# Mutational analysis of a nanobody against an Actinoplanes SH3 domain-containing protein

The target was an SH3 domain-containing protein from Actinoplanes.

Target sequence: MRARTGAALAAITLATGGLVATTASPAAASCSHAHSFLDGYIGFISGTDAALRVGPHHTGTACRIVDRAYYGDAAQYHCYTSGSTYNGWSTWTWVYVPSLNKSGWVNDALLYGRGAVEEC

Starting nanobody, numbered sequentially rather than by an antibody scheme: QVQLQESGGGLVQPGGSLRLSCTASESSSNILANGWYRQISGKERELVARINVIRGSADYSDSVKGRFTITRDNTKNTVYLQMNSLKRGDTAVYYCNAFVLVGYKVEEIWGQGTQVTVSS

Modelled complex:
Amino acid sequence: MRARTGAALAAITLATGGLVATTASPAAASCSHAHSFLDGYIGFISGTDAALRVGPHHTGTACRIVDRAYYGDAAQYHCYTSGSTYNGWSTWTWVYVPSLNKSGWVNDALLYGRGAVEEC
Amino acid sequence: QVQLQESGGGLVQPGGSLRLSCTASESSSNILANGWYRQISGKERELVARINVIRGSADYSDSVKGRFTITRDNTKNTVYLQMNSLKRGDTAVYYCNAFVLVGYKVEEIWGQGTQVTVSS
């Protein structure tokens, strides 16, 4: 029997780190990913445009877009984590974009230098 | 505004070496990256090498890996391209560029180019 179980039951215990028994890829929980200011590198959006998302996924359970940044917008890289694969890259960086005064997850394919070097 | 001036081009025999230089007119604190591109007659401009100013990491096109080395001297605001084992196919106009942070945007600026001719 597949562990479909996970998703539905675990949702109630969202409050905690206890975590682990994480069941297969809990779709919605993936949009609430921890991050911290570990890097601080000033890079920029190197793709034509980039969605800033609340979590590191654009497909499967696509995480809500907070705003968009565009080629050349400066971005401060904080830390990276794994997420959905976009243009061959499955790592995502939490960035602060000063022109928007907003932060979010951006796929590393869209960031100069492929994003942060410190894992969250 | 930052301006770039290339030098070091010239005529060289196959197997020879040249070092190109590209100097920025102002402080390098706003330069995030430098690159060398080339335009072979009849073709579009192509990337040769790029260096991240902060991290010092470099990327190379496959056609020059192992033969060319990009470096930067931050105290002189100068980026170099050391070209060894030159081939006739390396004949081109070589351009340097810089990605410069201006406010919250990155601007790309270019030098005028320097001719490299590999001929016996």

All structures and binding outcomes were predicted computationally, and none was measured.

## 1. Phe99Arg, Tyr104Ser and Lys105Arg

All told, the Phe99Arg/Tyr104Ser/Lys105Arg mutant was predicted to bind far more weakly than the starting nanobody, which remained the working design. In the original CDR3, Phe99 lay against target Phe44, Tyr104 against target Pro98 and Ser99, and Lys105 formed a salt bridge with target Asp73. The mutant could not be placed reliably on the target. Losing two aromatic rings was a plausible cause, although no mutation was isolated.

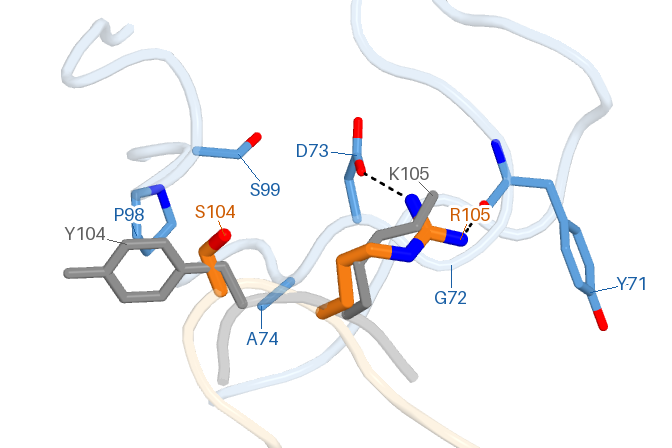
Tyr104Ser and Lys105Arg near target Asp73, Pro98 and Ser99, with old side chains gray, new ones orange and target residues blue. Throughout, dashed lines are the polar contacts of just the one model drawn; the text follows the consensus of the predictions, so the two can differ.

## 2. Arg55Phe

The predicted outcome of Arg55Phe was a loss of binding. In CDR2, Arg55 had paired with target Asp39 and rested against target Tyr41 and Val117. Phenylalanine kept only the Tyr41 contact, suggesting that a neutral ring could not make up for the salt bridge.

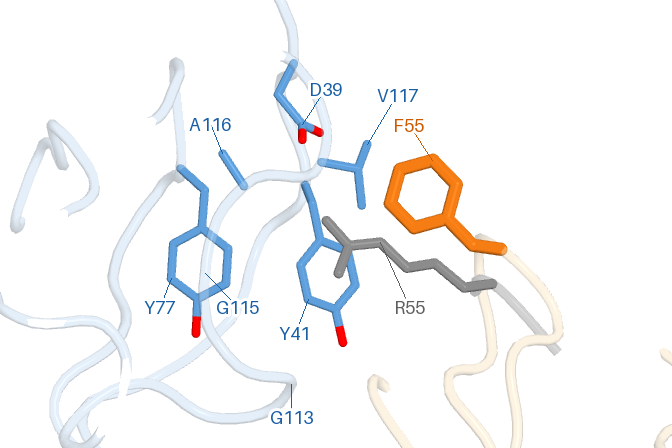
Arg55Phe with target Asp39, Tyr41 and Val117.

## 3. Asn52Tyr, Tyr104Gly and Lys105Arg

The computed affinity of the Asn52Tyr/Tyr104Gly/Lys105Arg mutant sank far below that of the working design. Asn52 in CDR2 had been hydrogen-bonded to target Tyr41, and the Tyr104 backbone to that of target Ala74. No dependable complex emerged. Tyrosine may have crowded the first site, and flexible glycine may have loosened the second.

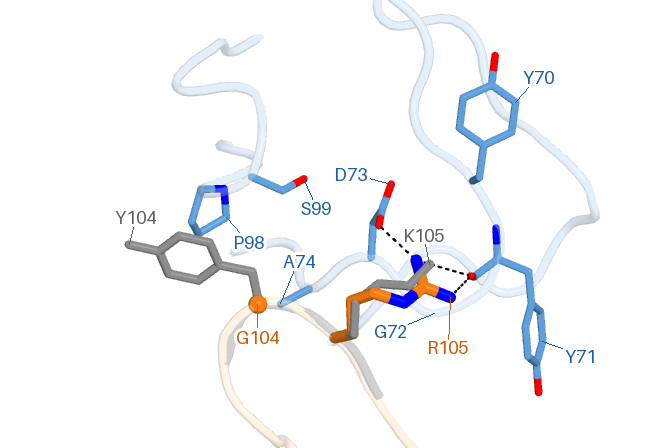
Lys105Arg and Tyr104Gly with target Tyr71, Asp73, Ala74 and Pro98.

## 4. Phe99Asp and Leu101Phe

Phe99Asp and Leu101Phe, applied together in CDR3, yielded a much looser predicted binder. Phe99 had met target Phe44, while Leu101 had only grazed target Ile42 and Ala74. The mutant's position on the target was uncertain, so a penalty for placing a carboxylate beside a nonpolar ring remained a conjecture.

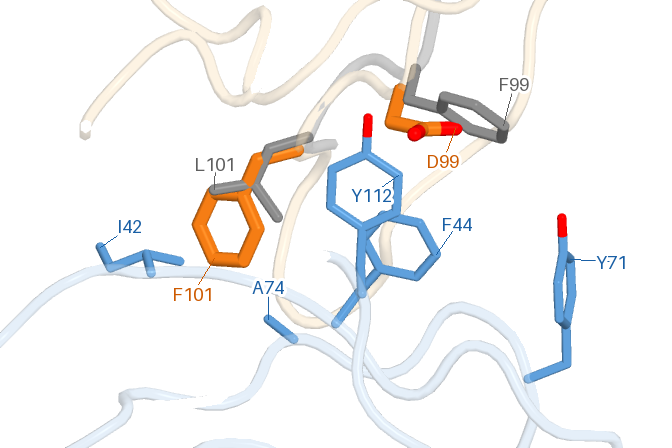
Phe99Asp and Leu101Phe with target Ile42, Phe44 and Ala74.

## 5. Arg50Met

Carrying Arg50Met, the nanobody was predicted to be a stronger binder, and it became the working design. Both side chains at this CDR2 position contacted target Tyr112. Elsewhere, binder Asn52 gained contact with the same tyrosine, and binder Glu108 formed a hydrogen bond to target Tyr71. The benefit may therefore have come from a small resettling of the interface.

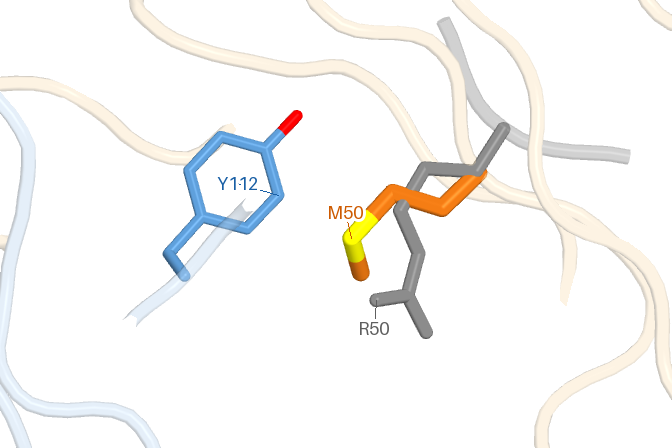
Arg50Met with target Tyr112.

## 6. Leu32Val

Overall, the Leu32Val mutant was expected to bind more weakly than the working design. Leu32 in CDR1 had lightly brushed target Tyr41, Ile42, Phe44 and Tyr112. Valine settled against target Phe44, and binder Arg55 picked up target Val117, so the contacts did not readily explain the loss.

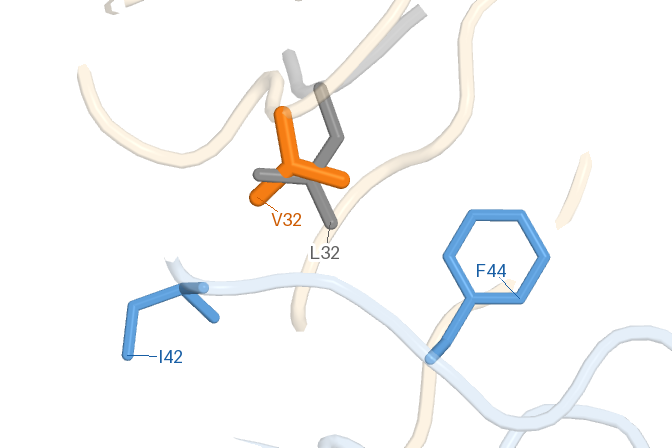
Leu32Val with target Ile42 and Phe44.

## 7. Ile54Phe, Arg55Leu and Tyr104Asn

The modelled outcome of Ile54Phe, Arg55Leu and Tyr104Asn was a large loss of binding. Both new CDR2 residues still met target Tyr41, and Asn104 preserved the tyrosine's contacts. Leu55, however, lacked arginine's salt bridge to target Asp39 and its hydrogen bond to the backbone of target Gly115. This echoed Arg55Phe, although the other mutations may have contributed.

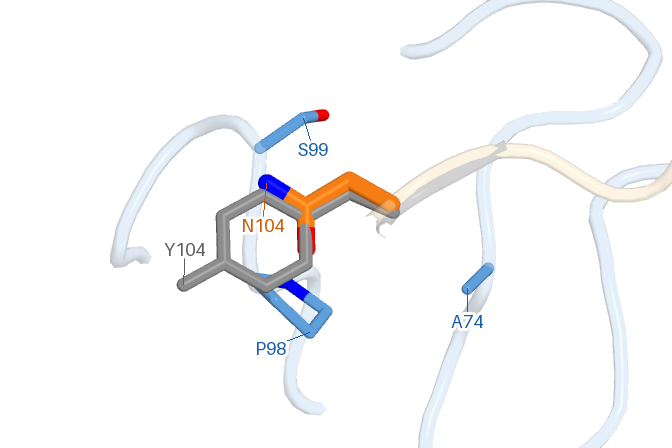
Tyr104Asn with target Ala74, Pro98 and Ser99.

## 8. Leu32Trp and Val106Leu

The predicted affinity of the Leu32Trp/Val106Leu mutant fell far below that of the working design. Val106 in CDR3 had sat against target Phe44 and shared a backbone hydrogen bond with target Gly72, while binder Leu32 also bordered Phe44. Enlarging both side chains may have overfilled this region, but no trustworthy arrangement was obtained to confirm it.

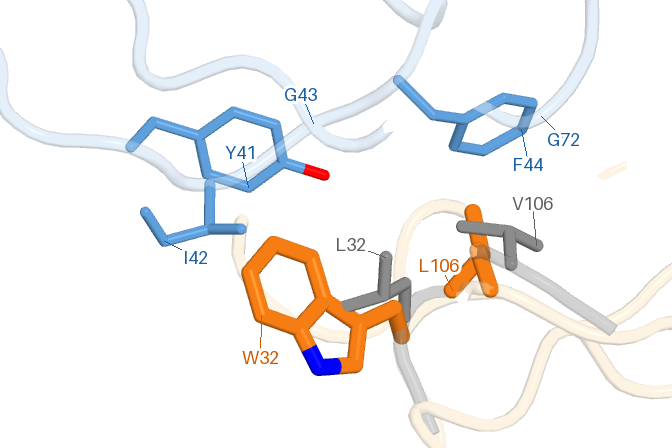
Val106Leu and Leu32Trp laid onto the earlier design's pose, with target Ile42, Phe44 and Gly72.

## 9. Asn52Asp and Ile54Gln

Asn52Asp and Ile54Gln, introduced into CDR2, yielded a tighter predicted binder, and both were carried forward. Asp52 kept the hydrogen bond to target Tyr41. Gln54 retained isoleucine's contact with that ring and also reached target Ile42, hydrogen-bonding to its backbone as a hydrocarbon side chain could not. A carboxylate can also be a stronger acceptor than an amide, so either mutation could have helped. Together they apparently outweighed contacts lost with target Tyr71, Gly72 and Tyr112.

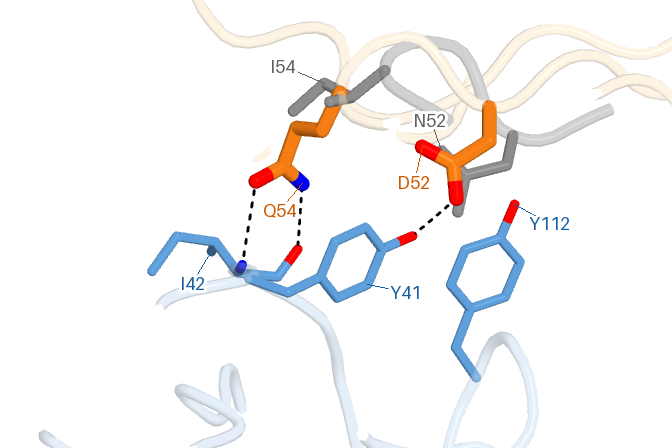
Asn52Asp and Ile54Gln with target Tyr41, Ile42 and Tyr112.

## 10. Met50Arg, Phe99Val and Val106Ala

With Met50Arg, Phe99Val and Val106Ala, the nanobody was predicted to bind much like the working design, and it was not adopted. Arg50, like methionine, only skimmed target Tyr112. Val99 and Ala106 both kept contact with target Phe44, and Ala106 also closed against target Gly72. This patch thus seemed to accept smaller nonpolar residues, with no need for a ring at binder position 99.

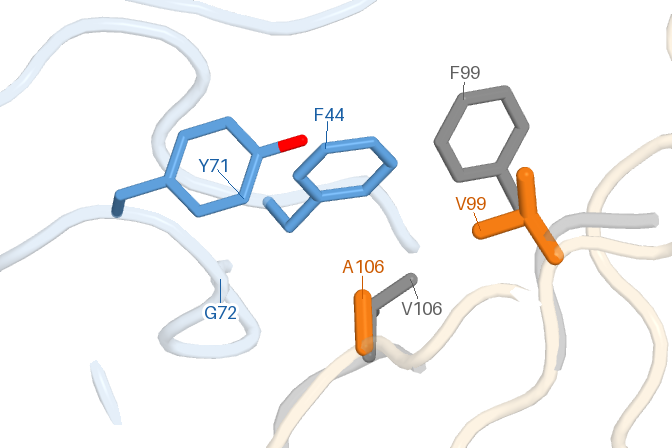
Val106Ala and Phe99Val with target Phe44, Tyr71 and Gly72.

## 11. Val106Ala

On balance, the Val106Ala mutant was computed to bind no differently and was set aside. Alanine preserved the contact with target Phe44 and the backbone hydrogen bond to target Gly72. Added contacts, including binder Leu32 with target Phe44 and binder Lys105 with target Gly72, may have offset its smaller surface.

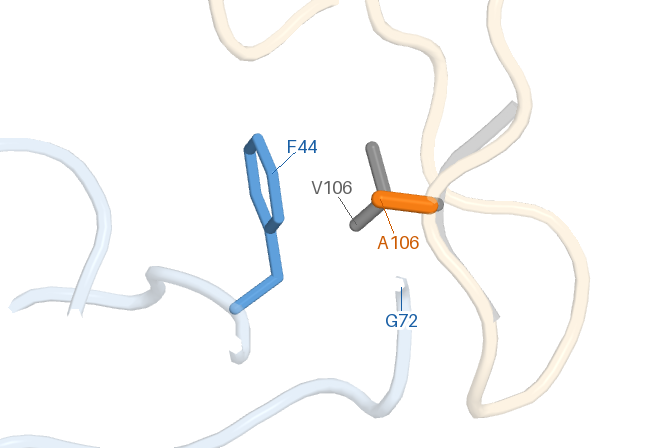
Val106Ala with target Phe44 and Gly72.

## 12. Tyr104Phe and Val106Ile

The expected outcome of Tyr104Phe and Val106Ile was no real change in binding, and neither was retained. Phe104 still covered target Pro98 and Ser99, and Ile106 lay against target Phe44 and Gly72. Both backbone hydrogen bonds survived, which probably explained why these conservative mutations were tolerated.

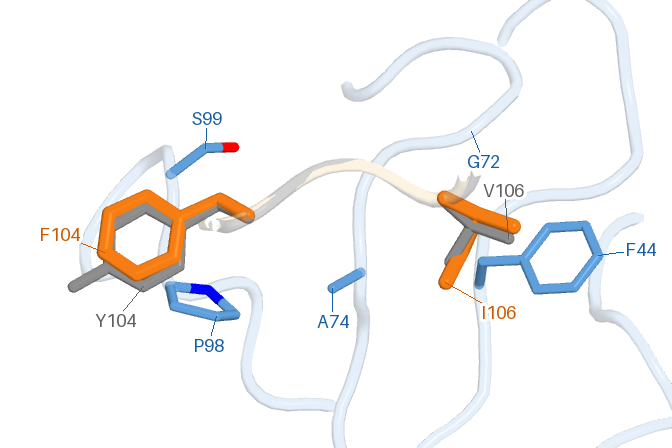
Tyr104Phe and Val106Ile with target Phe44, Gly72, Ala74 and Pro98.

## 13. Asp52Ser and Val106Ile

The modelled affinity of the Asp52Ser/Val106Ile mutant dropped below that of the working design. Serine still hydrogen-bonded to target Tyr41 but no longer nestled against it, and binder Lys105 lost its packing against target Asp73, despite gains elsewhere. Ile106 made the same contacts as in the preceding mutant, so suspicion fell on Ser52, though it was not tested alone.

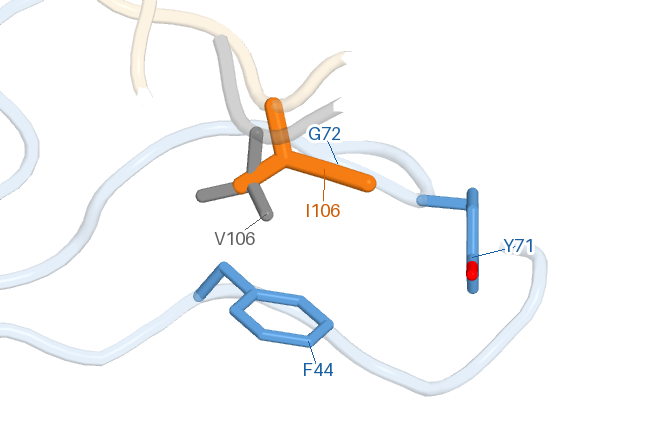
Val106Ile with target Phe44, Tyr71 and Gly72.

## 14. Glu108Arg

Glu108Arg yielded a predicted binder equivalent to the working design and was not kept. Neither side chain at this CDR3 position engaged the target consistently, although binder Phe99 gained a contact with target Tyr112. Tolerance of a charge reversal suggested a peripheral position.

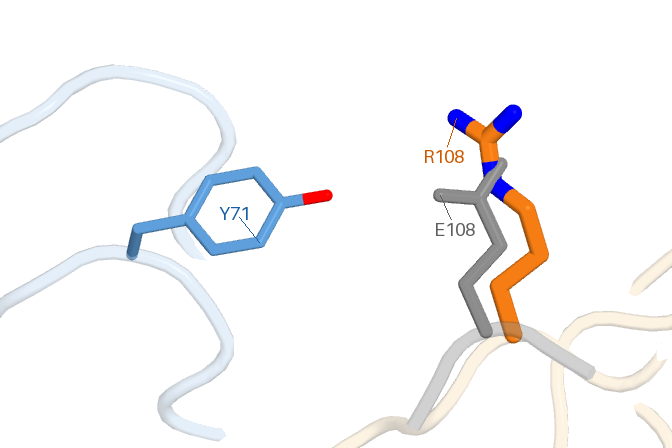
Glu108Arg with target Tyr71.

## 15. Asp52Ala

Carrying Asp52Ala, the nanobody was predicted to be a weaker binder than the working design. Alanine gave up both the hydrogen bond and the packing with target Tyr41, instead touching target Tyr112 and bonding to it through the binder backbone. Binder Gln54 also lost its packing against target Ile42. This single mutation supported a role for aspartate in seating CDR2 against the target.

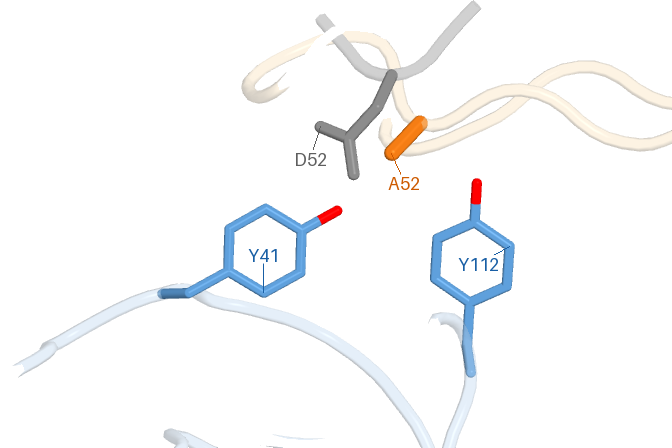
Asp52Ala with target Tyr41 and Tyr112.

## 16. Tyr104Phe

All told, the Tyr104Phe mutant was predicted to bind about equally well, and tyrosine stayed. Phenylalanine reproduced the backbone hydrogen bond to target Ala74 and the contacts with target Pro98 and Ser99, implying that the hydroxyl contributed little.

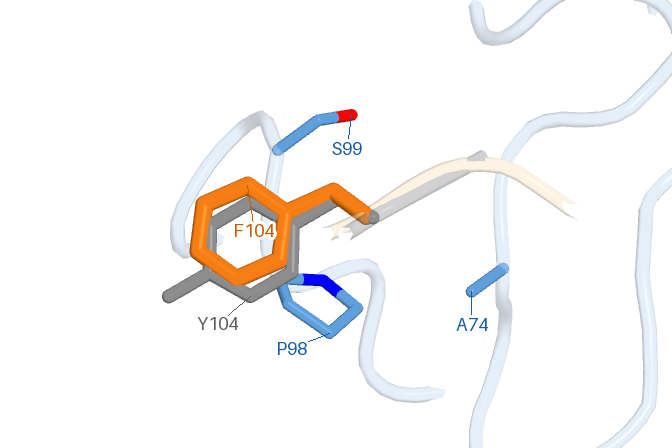
Tyr104Phe with target Ala74, Pro98 and Ser99.

## 17. Met50Arg, Phe99Ile and Val106Ala

The computed outcome of Met50Arg, Phe99Ile and Val106Ala was a gain in binding, and all three entered the working design. Whereas Phe99 had contacted only target Phe44, Ile99 also reached target Tyr112. Arg50 remained marginal, Ala106 behaved as before, and binder Leu101 gained contact with target Ala74.

Mutant 10 had differed from this one only in having valine at position 99, so isoleucine made the difference in this background. Its extra carbon probably filled the space between the two target rings better.

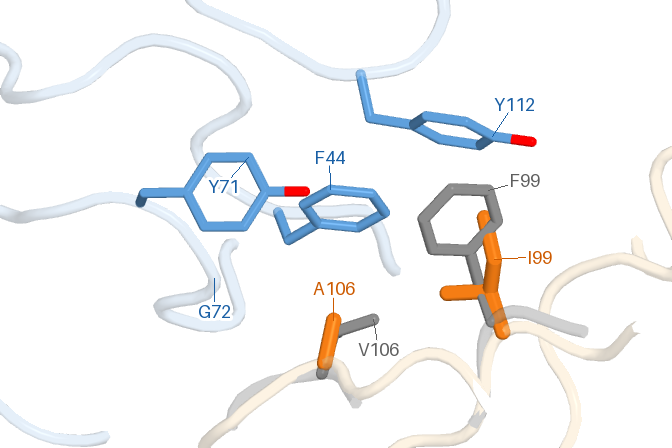
Val106Ala and Phe99Ile with target Phe44, Gly72 and Tyr112.

## 18. Leu32Ala, Arg50Val and Tyr104Gln

The predicted affinity of the Leu32Ala/Arg50Val/Tyr104Gln mutant sank far below that of the working design. Leu32 had by then rested against target Ile42 and Phe44, whereas neither Ala32 nor Val50 made lasting contact. Gln104 kept the tyrosine's contacts, but binder Ile99 parted from target Tyr112, and binder Lys105 lost its hydrogen bond to the backbone of target Tyr71. Shortening residue 32 may have unsettled the nonpolar cluster, although the three effects could not be separated.

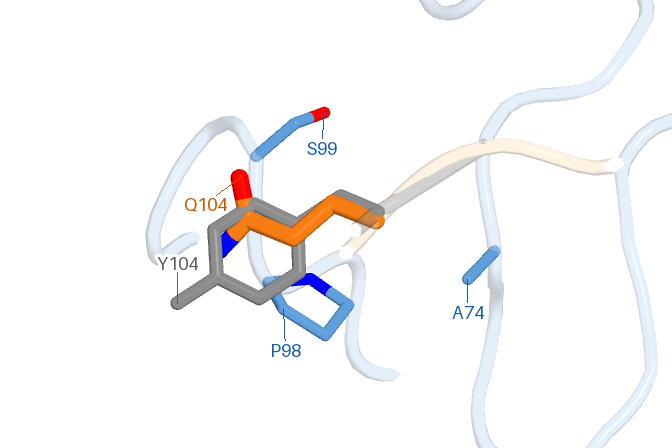
Tyr104Gln with target Ala74, Pro98 and Ser99.

## The resulting design and the target's preferences

Mutant 17 was the best design overall and was predicted to bind far more strongly than the starting nanobody, through a confidently modelled interface. It carried Asn52Asp, Ile54Gln, Phe99Ile and Val106Ala, position 50 having returned to arginine.

Final sequence: QVQLQESGGGLVQPGGSLRLSCTASESSSNILANGWYRQISGKERELVARIDVQRGSADYSDSVKGRFTITRDNTKNTVYLQMNSLKRGDTAVYYCNAIVLVGYKAEEIWGQGTQVTVSS

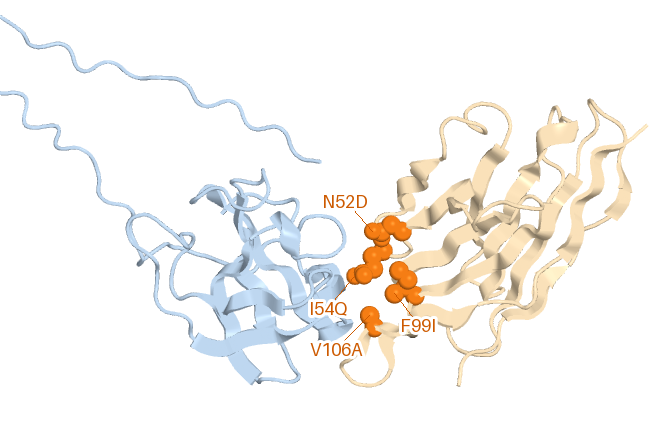
The final complex, with the target pale blue, the binder pale orange and side chains that differ from the start as orange spheres.

The predictions favored a polar CDR2 gathered around target Tyr41. Aspartate at binder position 52 hydrogen-bonded to that tyrosine, glutamine at 54 reached the backbone of target Ile42, and arginine at 55 paired with target Asp39. Around target Phe44 they favored aliphatic side chains of moderate size: leucine at 32, isoleucine at 99 and alanine at 106, where valine and isoleucine were also tolerated. CDR3 further paired its backbone with target Gly72 and Ala74, offering a tyrosine or phenylalanine ring at 104 to target Pro98 and Ser99, and lysine at 105 to target Asp73. Binder positions 50 and 108 lay at the margin.

The predictions disfavored hydrophobic replacements for binder Arg55 and shorter side chains in place of Asp52 or Leu32. Charge at 99, loss of the ring at 104 and added bulk at both 32 and 106 also appeared best avoided, although these were seen only in mutants with several changes.